The starting design was a 64-residue helical minibinder that lay with its first helix against a thermostable hemolysin from Alcanivoracaceae.

Target sequence: MKFSAPPKEAFFNAMETPLSLHGKPLRCRVWEAGDAGYQPAAHFIRRYYRLAYGARPCIDASLLVTLEDDQQITRAAVGLNPAALRPLFLEQYLDNPIEQAVGERHGAPVPRERIVEVASLAADGSGTGRVLFVALTEALFNQRLDWIAFTATAQVRTMFARLGLAPQRLAEADPARLGEDAGCWGRYYQFRPQVMIGHVPPGYAALTASGWLGTGGQGYDVVA

Starting binder: FNDELNERVVGLMMRAYNALEAGDPERTIALLREAIETIRSDPELLKVSQEAVEEFEELIERLQ

Modelled complex:
């Protein structure tokens, strides 16, 4: 069956877990290029990368996802690139296509259509990056996007550990692979980024078992 | 280099710009001052953040 990108309005429709931060409701929204919220979301991400790394990345993801508070202020944002639709940025760090690398670690072939690159996570702190990632895990599970691929700094790897998740390393994110484009990333590589993959169904189960996800009304609250 | 301290500073700065865009100069100033203090507490972070500190100090002055 031919894969196509999920409709932006459907991406979070089946989500059962309420999202909150310190008792205040949050919601996720999805933006395509041309949507009114795309460029503001891209601006939020660019600001984060400039402040964190002195970096000026090109933000051209197929989808941007924002986590917003009840005043519609963006608290976190991330890019998504379905691997079925394009070569992935992180494939520049690999010797083989992403579906081959994932399949080798899984022990069985994985169709490229089930893989999504999660890129350019940006957050305003206070746990908003975790809330967005937890929400994204449920959405991806519901959309049957079984694998994420991402480039993770040490801080992003620590976030996964705090959630009780153990993504697998594929490679160093070696700036030499980018040639002259590496200069756009400022101090980014000082944070020791690695190309990693995560298996969404077990991750969803782990987050459900630990209470981060579920219909029980617990919702996600920040634990400092 | 203290990755946790850098993450905290970036969060403060992002929230400061959110407060500025929302038209809350008192909260913006408070967040920028906390970010500057945090940067100055770590010599390695200060070394890479001098331009940001100068930008923040100028912004605080304009908002007062």
């Amino acid at each position: 069956m031919k894969f196509s990108a999920p409709p932006k309005e459907a991406f979070f429709n089946a989500m059962e877990t309420p999202l909150s931060l310190h008792g205040k409701p949050l919601r996720c929204r999805v933006w395509e290029a041309g949507d009114a919220g795309y460029q503001p979301a891209a601006h939020f991400i660019r600001r984060y990368y400039r402040l964190a790394y002195g970096a000026r990345p090109c933000i051209d993801a197929s989808l941007l996802v924002t986590l917003e508070d009840d005043q519609q202020i963006t608290r976190a944002a991330v890019g998504l690139n379905p691997a079925a639709l394009r070569p992935l940025f992180l494939e520049q760090y690999l010797d083989n296509p992403i579906e081959q690398a994932v399949g080798e670690r899984h022990g069985a072939p994985v169709p490229r259509e089930r893989i999504v690159e999660v890129a350019s996570l940006a957050a305003d702190g206070s746990g908003t990056g975790r809330v967005l990632f937890v929400a994204l895990t449920e959405a991806l599970f519901n959309q049957r996007l079984d694998w994420i691929a991402f480039t993770a700094t040490a801080q992003v790897r620590t976030m996964f550990a705090r959630l009780g998740l153990a993504p697998q390393r594929l490679a160093e994110a070696d700036p030499a692979r980018l040639g002259e484009d590496a200069g756009c990333w400022g101090r980014y590589y000082q944070f020791r980024p690695q190309v990693m993959i995560g298996h969404v169904p077990p991750g969803y189960a782990a987050l459900t078992a630990s209470g981060w996800l579920g219909t029980g009304g617990q919702g996600y609250d920040v634990v400092a | 280099f203290n990755d946790e301290l850098n993450e905290r500073v970036v969060g403060l700065m992002m929230r400061a710009y959110n407060a500025l865009e929302a038209g809350d100069p008192e909260r913006t100033i408070a967040l920028l001052r906390e970010a500057i203090e945090t940067i100055r507490s770590d010599p390695e972070l200060l070394k890479v953040s001098q331009e940001a500190v100068e930008e923040f100090e100028e912004l605080i002055e304009r908002l007062q």

Along that helix, binder Val10, Met13, Met14 and Tyr17 covered a helical patch of the target made of Phe44, Arg47, Tyr48, Leu51 and Ala52. Binder Arg15 and Asn18 reached target loops around Asp124 and Thr74, while Val48 and Glu55, on the binder's third helix, met target Arg187 and Arg50. Every structure here, like every gain, loss or tie, was computed rather than measured. Each mutant was built from and compared with the incumbent, the best design up to that point.

Swapping binder Val10 to Phe was strongly disfavored by the calculation. The valine had rested against target Tyr48 and Ala52, and the mutant could not be placed reliably. A phenyl ring probably needed more room than the two closely apposed helices allowed.

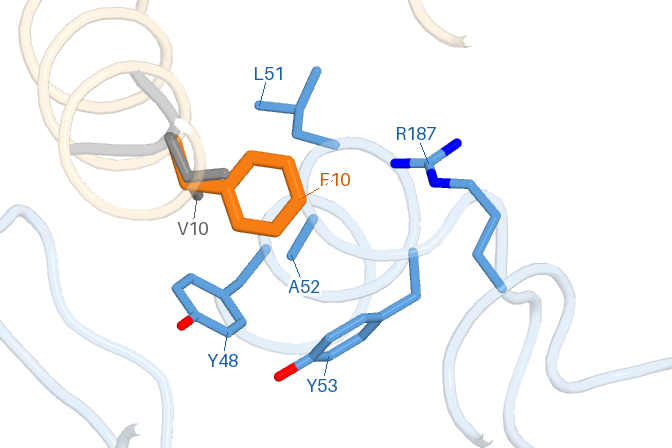
Val10 to Phe, overlaid on the incumbent's pose near target Tyr48 and Ala52, with the old side chain gray, the new one orange and target residues blue. Throughout, dashed lines are the polar contacts of just the one model drawn; the discussion ignores those that don't recur across predictions.

With binder Met13 to Ile and Tyr17 to Gln, computed binding went down sharply. Both original residues had touched target Leu51, and the tyrosine also lay against Arg47. No dependable complex emerged. Shorter side chains may have uncovered the leucine, though neither swap could be blamed individually.

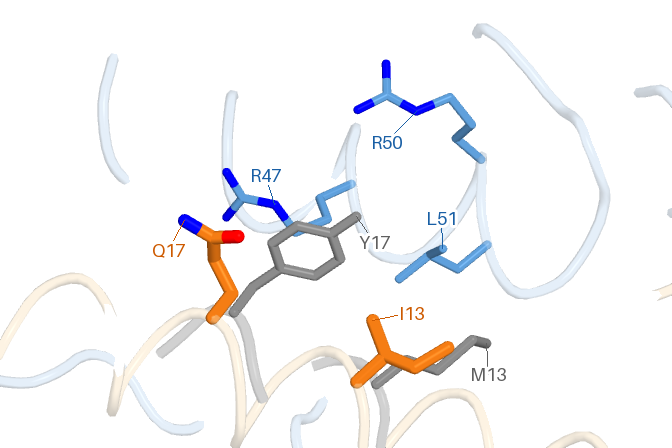
Met13 to Ile and Tyr17 to Gln, with target Arg47, Arg50 and Leu51.

Changing binder Asp3 to Asn and Glu21 to Trp gave a far poorer predicted binder. Asp3 had contacted target Gln155, and Glu21 had formed a salt bridge with target Arg47. The mutant's position was uncertain, leaving the lost negative charges and the bulk of the indole as possible causes.

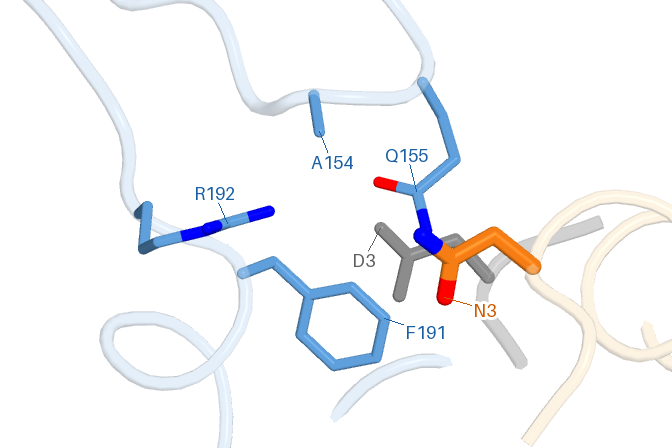
Asp3 to Asn, with target Gln155, Phe191 and Arg192.

Binder Gly11 to Tyr with Met14 to Lys was predicted to destabilize the complex greatly. Gly11 had only grazed target Asp124 and Gly125, whereas Met14 had nestled among target Phe44, Arg47, Tyr48, Leu51 and Asp124. The mutant found no convincing fit. A ring could have crowded the loop, and a charged amine would be costly to bury among aromatic side chains.

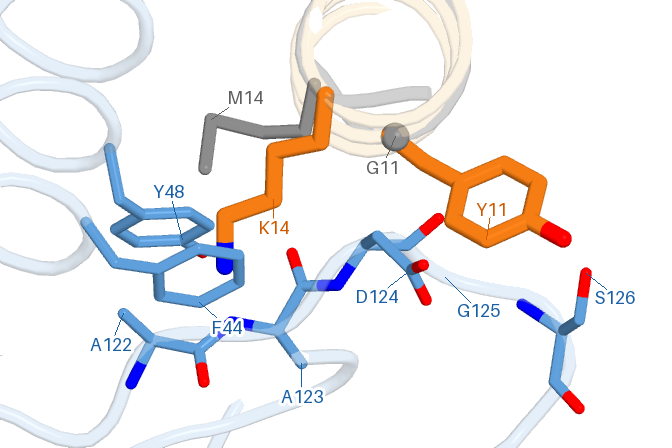
Gly11 to Tyr and Met14 to Lys, overlaid on the incumbent's pose near target Phe44, Tyr48, Asp124 and Gly125.

Swapping binder Asn18 to Val was strongly favored by the calculation, and this mutant became the incumbent. The asparagine had touched target Ile73 and hydrogen-bonded to the Thr74 backbone; the valine leaned on target Arg75. Elsewhere, binder Asn6 gained a hydrogen bond to the backbone of target Ala52, binder Glu21 traded its salt bridge with target Arg47 for contact with Ile73, and binder Met14 and Tyr17 left target Leu51. Valine may have helped because a nonpolar group is cheaper to remove from water than an amide, or because it let the helix settle differently.

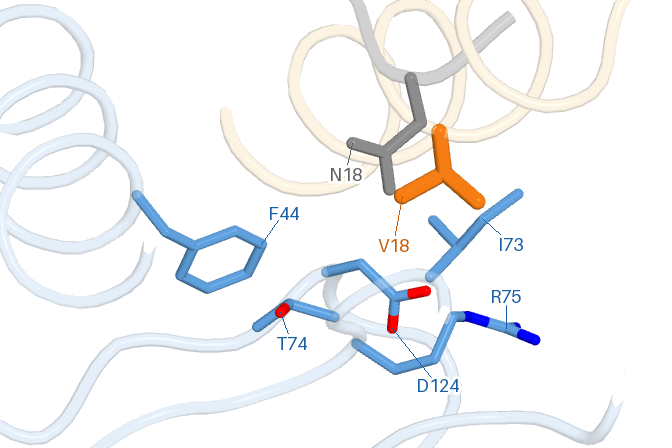
Asn18 to Val, with target Ile73, Thr74 and Arg75.

Computed binding went down when binder Gly11 to Ser was paired with Glu21 to Asp. Ser11 hydrogen-bonded to the backbone of target Asp124, Asp21 stayed against target Ile73, and binder Tyr17 regained target Leu51. However, binder Asn6 and Arg15 lost their hydrogen bonds to the target backbone at Ala52 and Asp124. The new contacts apparently did not repay those losses.

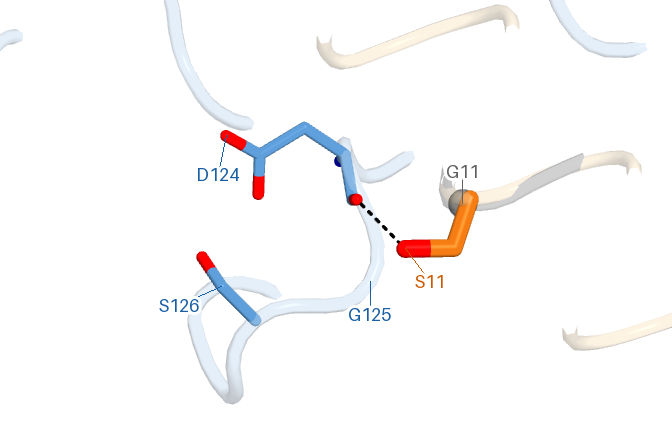
Gly11 to Ser, with target Asp124, Gly125 and Ser126.

Binder Met14 to Gln produced a much poorer predicted binder. In the incumbent, the methionine sat among target Phe44, Arg47, Tyr48 and Asp124; with glutamine, no trustworthy arrangement was found. The two side chains have similar reach, which suggested that polarity was the difficulty in this partly aromatic pocket.

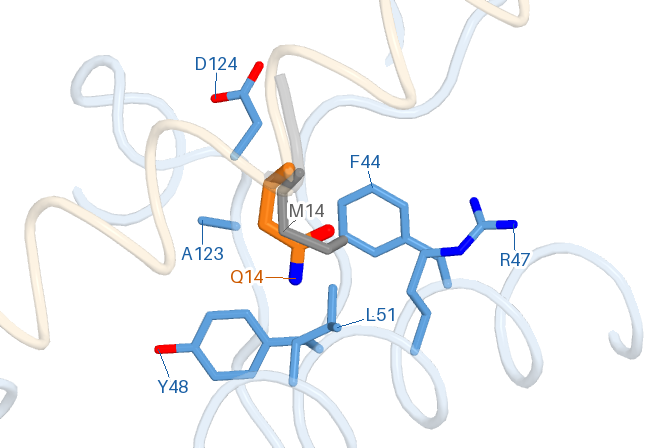
Met14 to Gln, overlaid on the incumbent's pose near target Phe44, Arg47, Tyr48 and Asp124.

The calculation heavily disfavored binder Met14 to Ile combined with Glu21 to Met. These swaps altered the residues facing the target's Phe44 pocket and Ile73, and the binding mode became unclear. Isoleucine is nonpolar but branches near the backbone, so it may have lacked methionine's reach and flexibility. Its effect could not be separated from that of Met21.

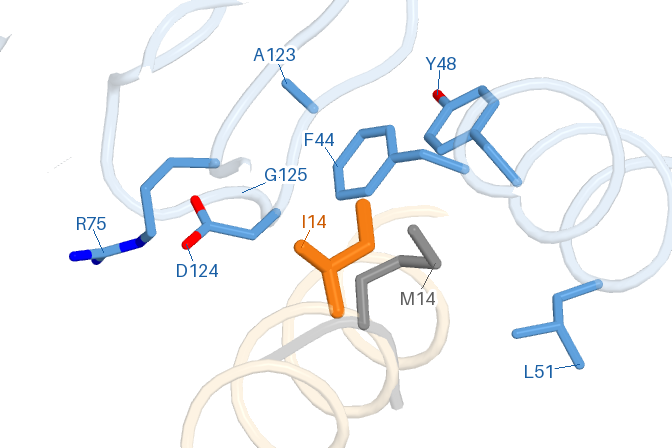
Met14 to Ile, overlaid on the incumbent's pose near target Phe44, Tyr48 and Asp124.

Together, binder Glu7 to Lys and Glu55 to Leu were predicted to destabilize the complex. Lys7 still touched target Gln155 but lacked the glutamate's hydrogen bond to it, and brought a positive charge near target Arg162. Leu55 gave up the salt bridge to target Arg50 and found no lasting partner. Binder Val48 also left target Arg187, although binder Met14 regained target Leu51. Both swaps plausibly worsened the charge match with this arginine-rich surface.

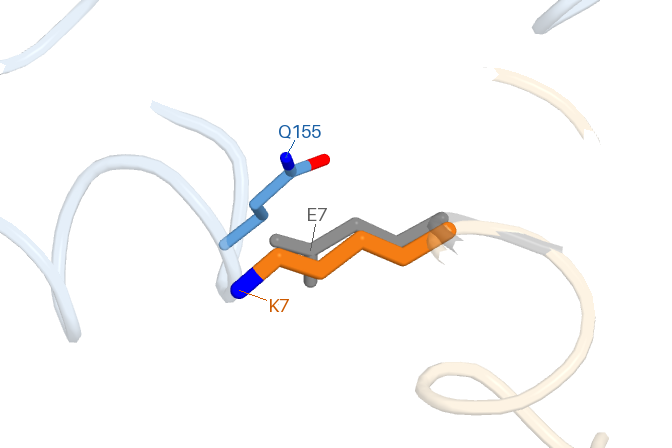
Glu7 to Lys, with target Gln155.

Binder Glu21 to Asp, made alone, sent computed binding far down. The shorter side chain left target Ile73 and merely brushed Arg47. Binder Asn6 again lost its hydrogen bond to target Ala52, while binder Tyr17 regained target Leu51. Since the charge was unchanged, reach or aspartate's weaker preference for helices probably mattered. The drop was larger than when Ser11 accompanied this swap, so the serine may have compensated in part.

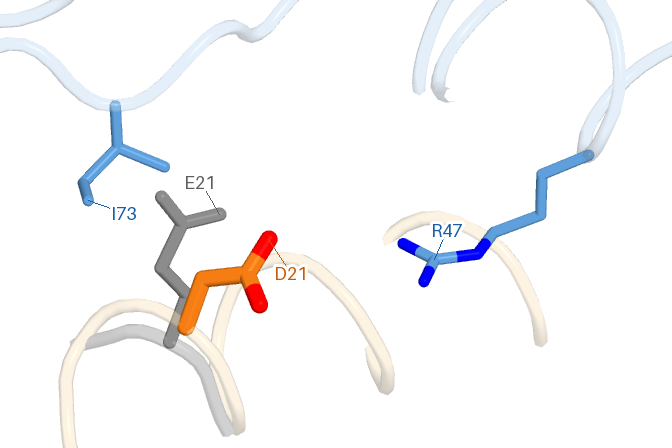
Glu21 to Asp, with target Arg47 and Ile73.

The mutant carrying binder Arg15 to Tyr was a far poorer predicted binder. The arginine had lain against target Asp124 and hydrogen-bonded to the backbone of Asp124 and Gly125. No well-defined complex was obtained with tyrosine, whose rigid, neutral side chain probably could not replace a flexible, positive hydrogen-bond donor at this loop.

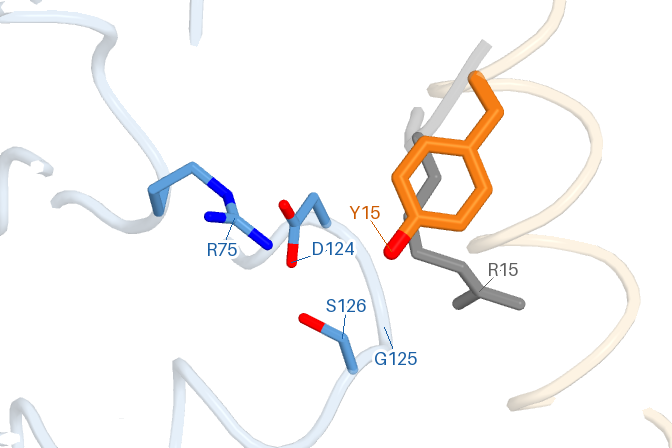
Arg15 to Tyr, with target Arg75, Asp124 and Gly125.

Binder Val10 to Phe, now in the Val18 background, was again strongly disfavored by the calculation. Val10 had still been tucked against target Tyr48 and Ala52, and the mutant's placement was once more unreliable. The change at position 18 had seemingly made no room for a ring here.

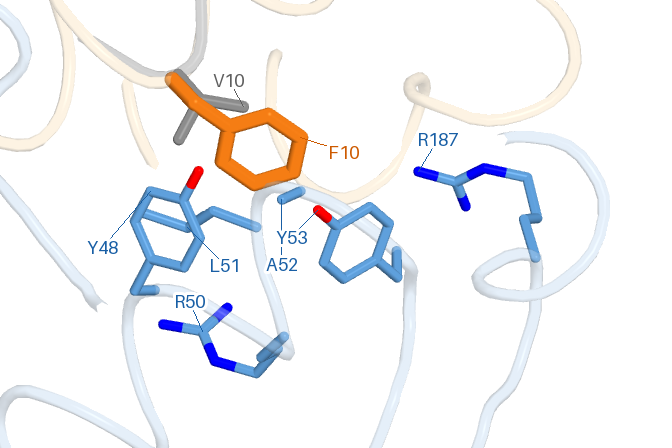
Val10 to Phe, overlaid on the incumbent's pose near target Tyr48, Leu51 and Ala52.

With binder Asp3 to Glu and Glu58 to Asp, computed binding went up, and both swaps joined Val18 in the new incumbent. Asp3 had by then been touching target Phe191 and forming a salt bridge with Arg192; Glu3 kept only the Phe191 contact. Neither residue at binder position 58 engaged the target consistently. The contacts did not explain the gain, and neither swap could take sole credit.

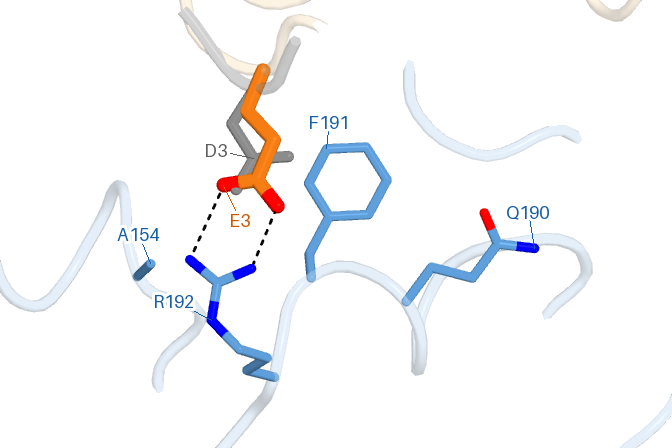
Asp3 to Glu, with target Gln190, Phe191 and Arg192.

Changing binder Met14 to Tyr was predicted to destabilize the complex severely. Methionine's fit among target Phe44, Arg47, Tyr48 and Asp124 gave way to an unresolved binding mode. Despite its aromatic lining, the pocket was probably the wrong shape for a broad ring tipped with a hydroxyl.

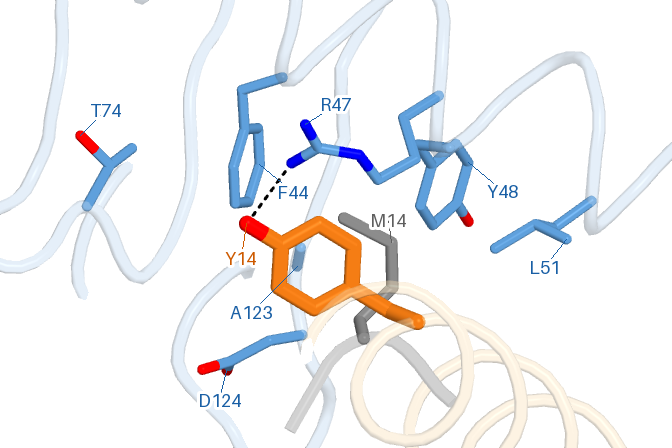
Met14 to Tyr, with target Phe44, Arg47, Tyr48 and Asp124.

Computed binding fell steeply for binder Phe1 to Trp plus Glu21 to Ile. Phe1 had rested on target Phe191 and Glu21 on target Ile73, at opposite ends of the interface. The mutant could not be positioned with confidence, so the larger ring, the branched replacement for glutamate, or both might have been responsible.

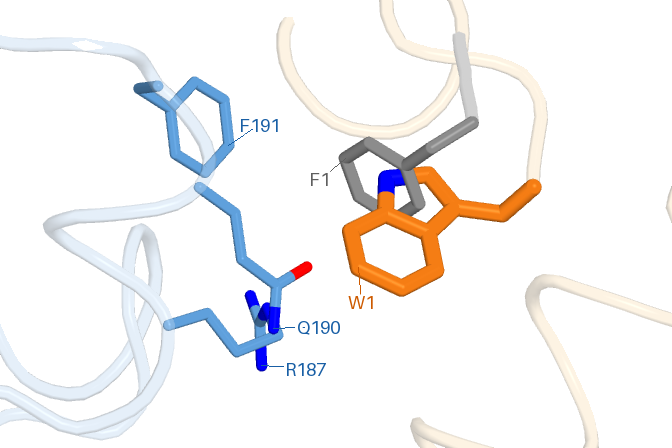
Phe1 to Trp, with target Arg187, Gln190 and Phe191.

Binder Ala22 to His left computed binding essentially unchanged, and the incumbent was kept. The alanine had scarcely reached target Gln71 and Ile73, whereas histidine contacted both and hydrogen-bonded to target Asp69. At this edge of the site, the added contacts may only have balanced the cost of ordering and dehydrating a larger side chain.

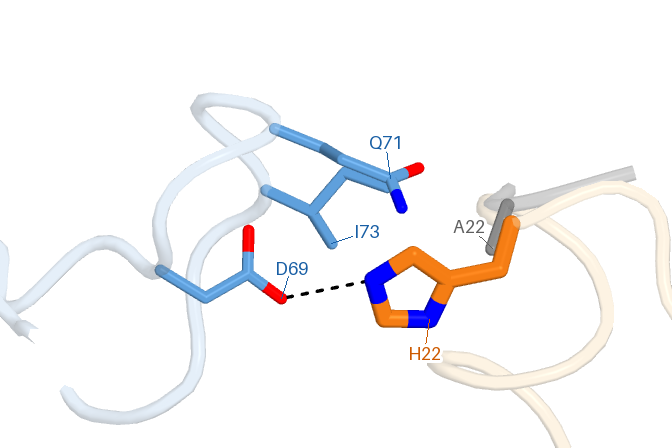
Ala22 to His, with target Asp69, Gln71 and Ile73.

The best design overall carried Asn18 to Val, Asp3 to Glu and Glu58 to Asp. It was a far better predicted binder than the start, with a confidently modelled interface.

Final binder: FNEELNERVVGLMMRAYVALEAGDPERTIALLREAIETIRSDPELLKVSQEAVEEFEDLIERLQ

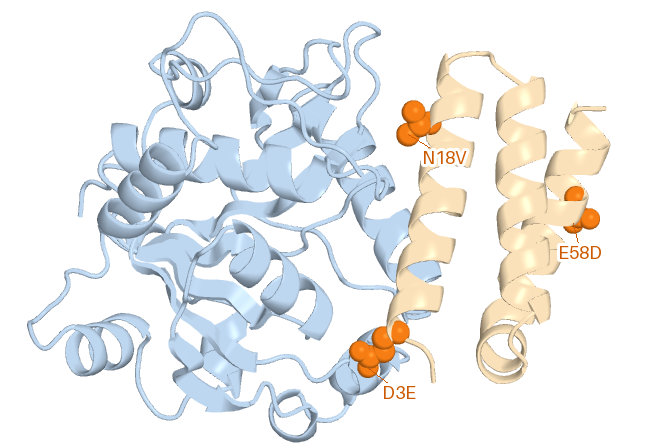
The whole final complex, with the target pale blue, the binder pale orange and the side chains that differ from the start as orange spheres.

Against this target, the predictions favored a first helix with closely fitted nonpolar side chains at its center. That meant a compact valine at binder position 10 against target Tyr48 and Ala52, a flexible methionine at 14 beside target Phe44 and Tyr48, and valine in preference to asparagine at 18, by target Ile73 and Arg75. Binder Phe1, Met13 and Tyr17 extended this surface over target Phe191, Leu51 and Arg47, although they were changed only in paired swaps.

Around that center, the predictions favored polar side chains with enough reach: binder Arg15 at the target's Asp124 loop, and binder Glu21 at target Ile73. Paired swaps also supported keeping binder Glu7 and Glu55 opposite target Gln155 and Arg50, and adopting Glu3 with Asp58. The changes to avoid, by these calculations, were a bulky ring at binder position 10, a polar or aromatic replacement at 14, tyrosine at 15, a shortened acid at 21 and, less certainly, the loss of negative charge near the target's arginines.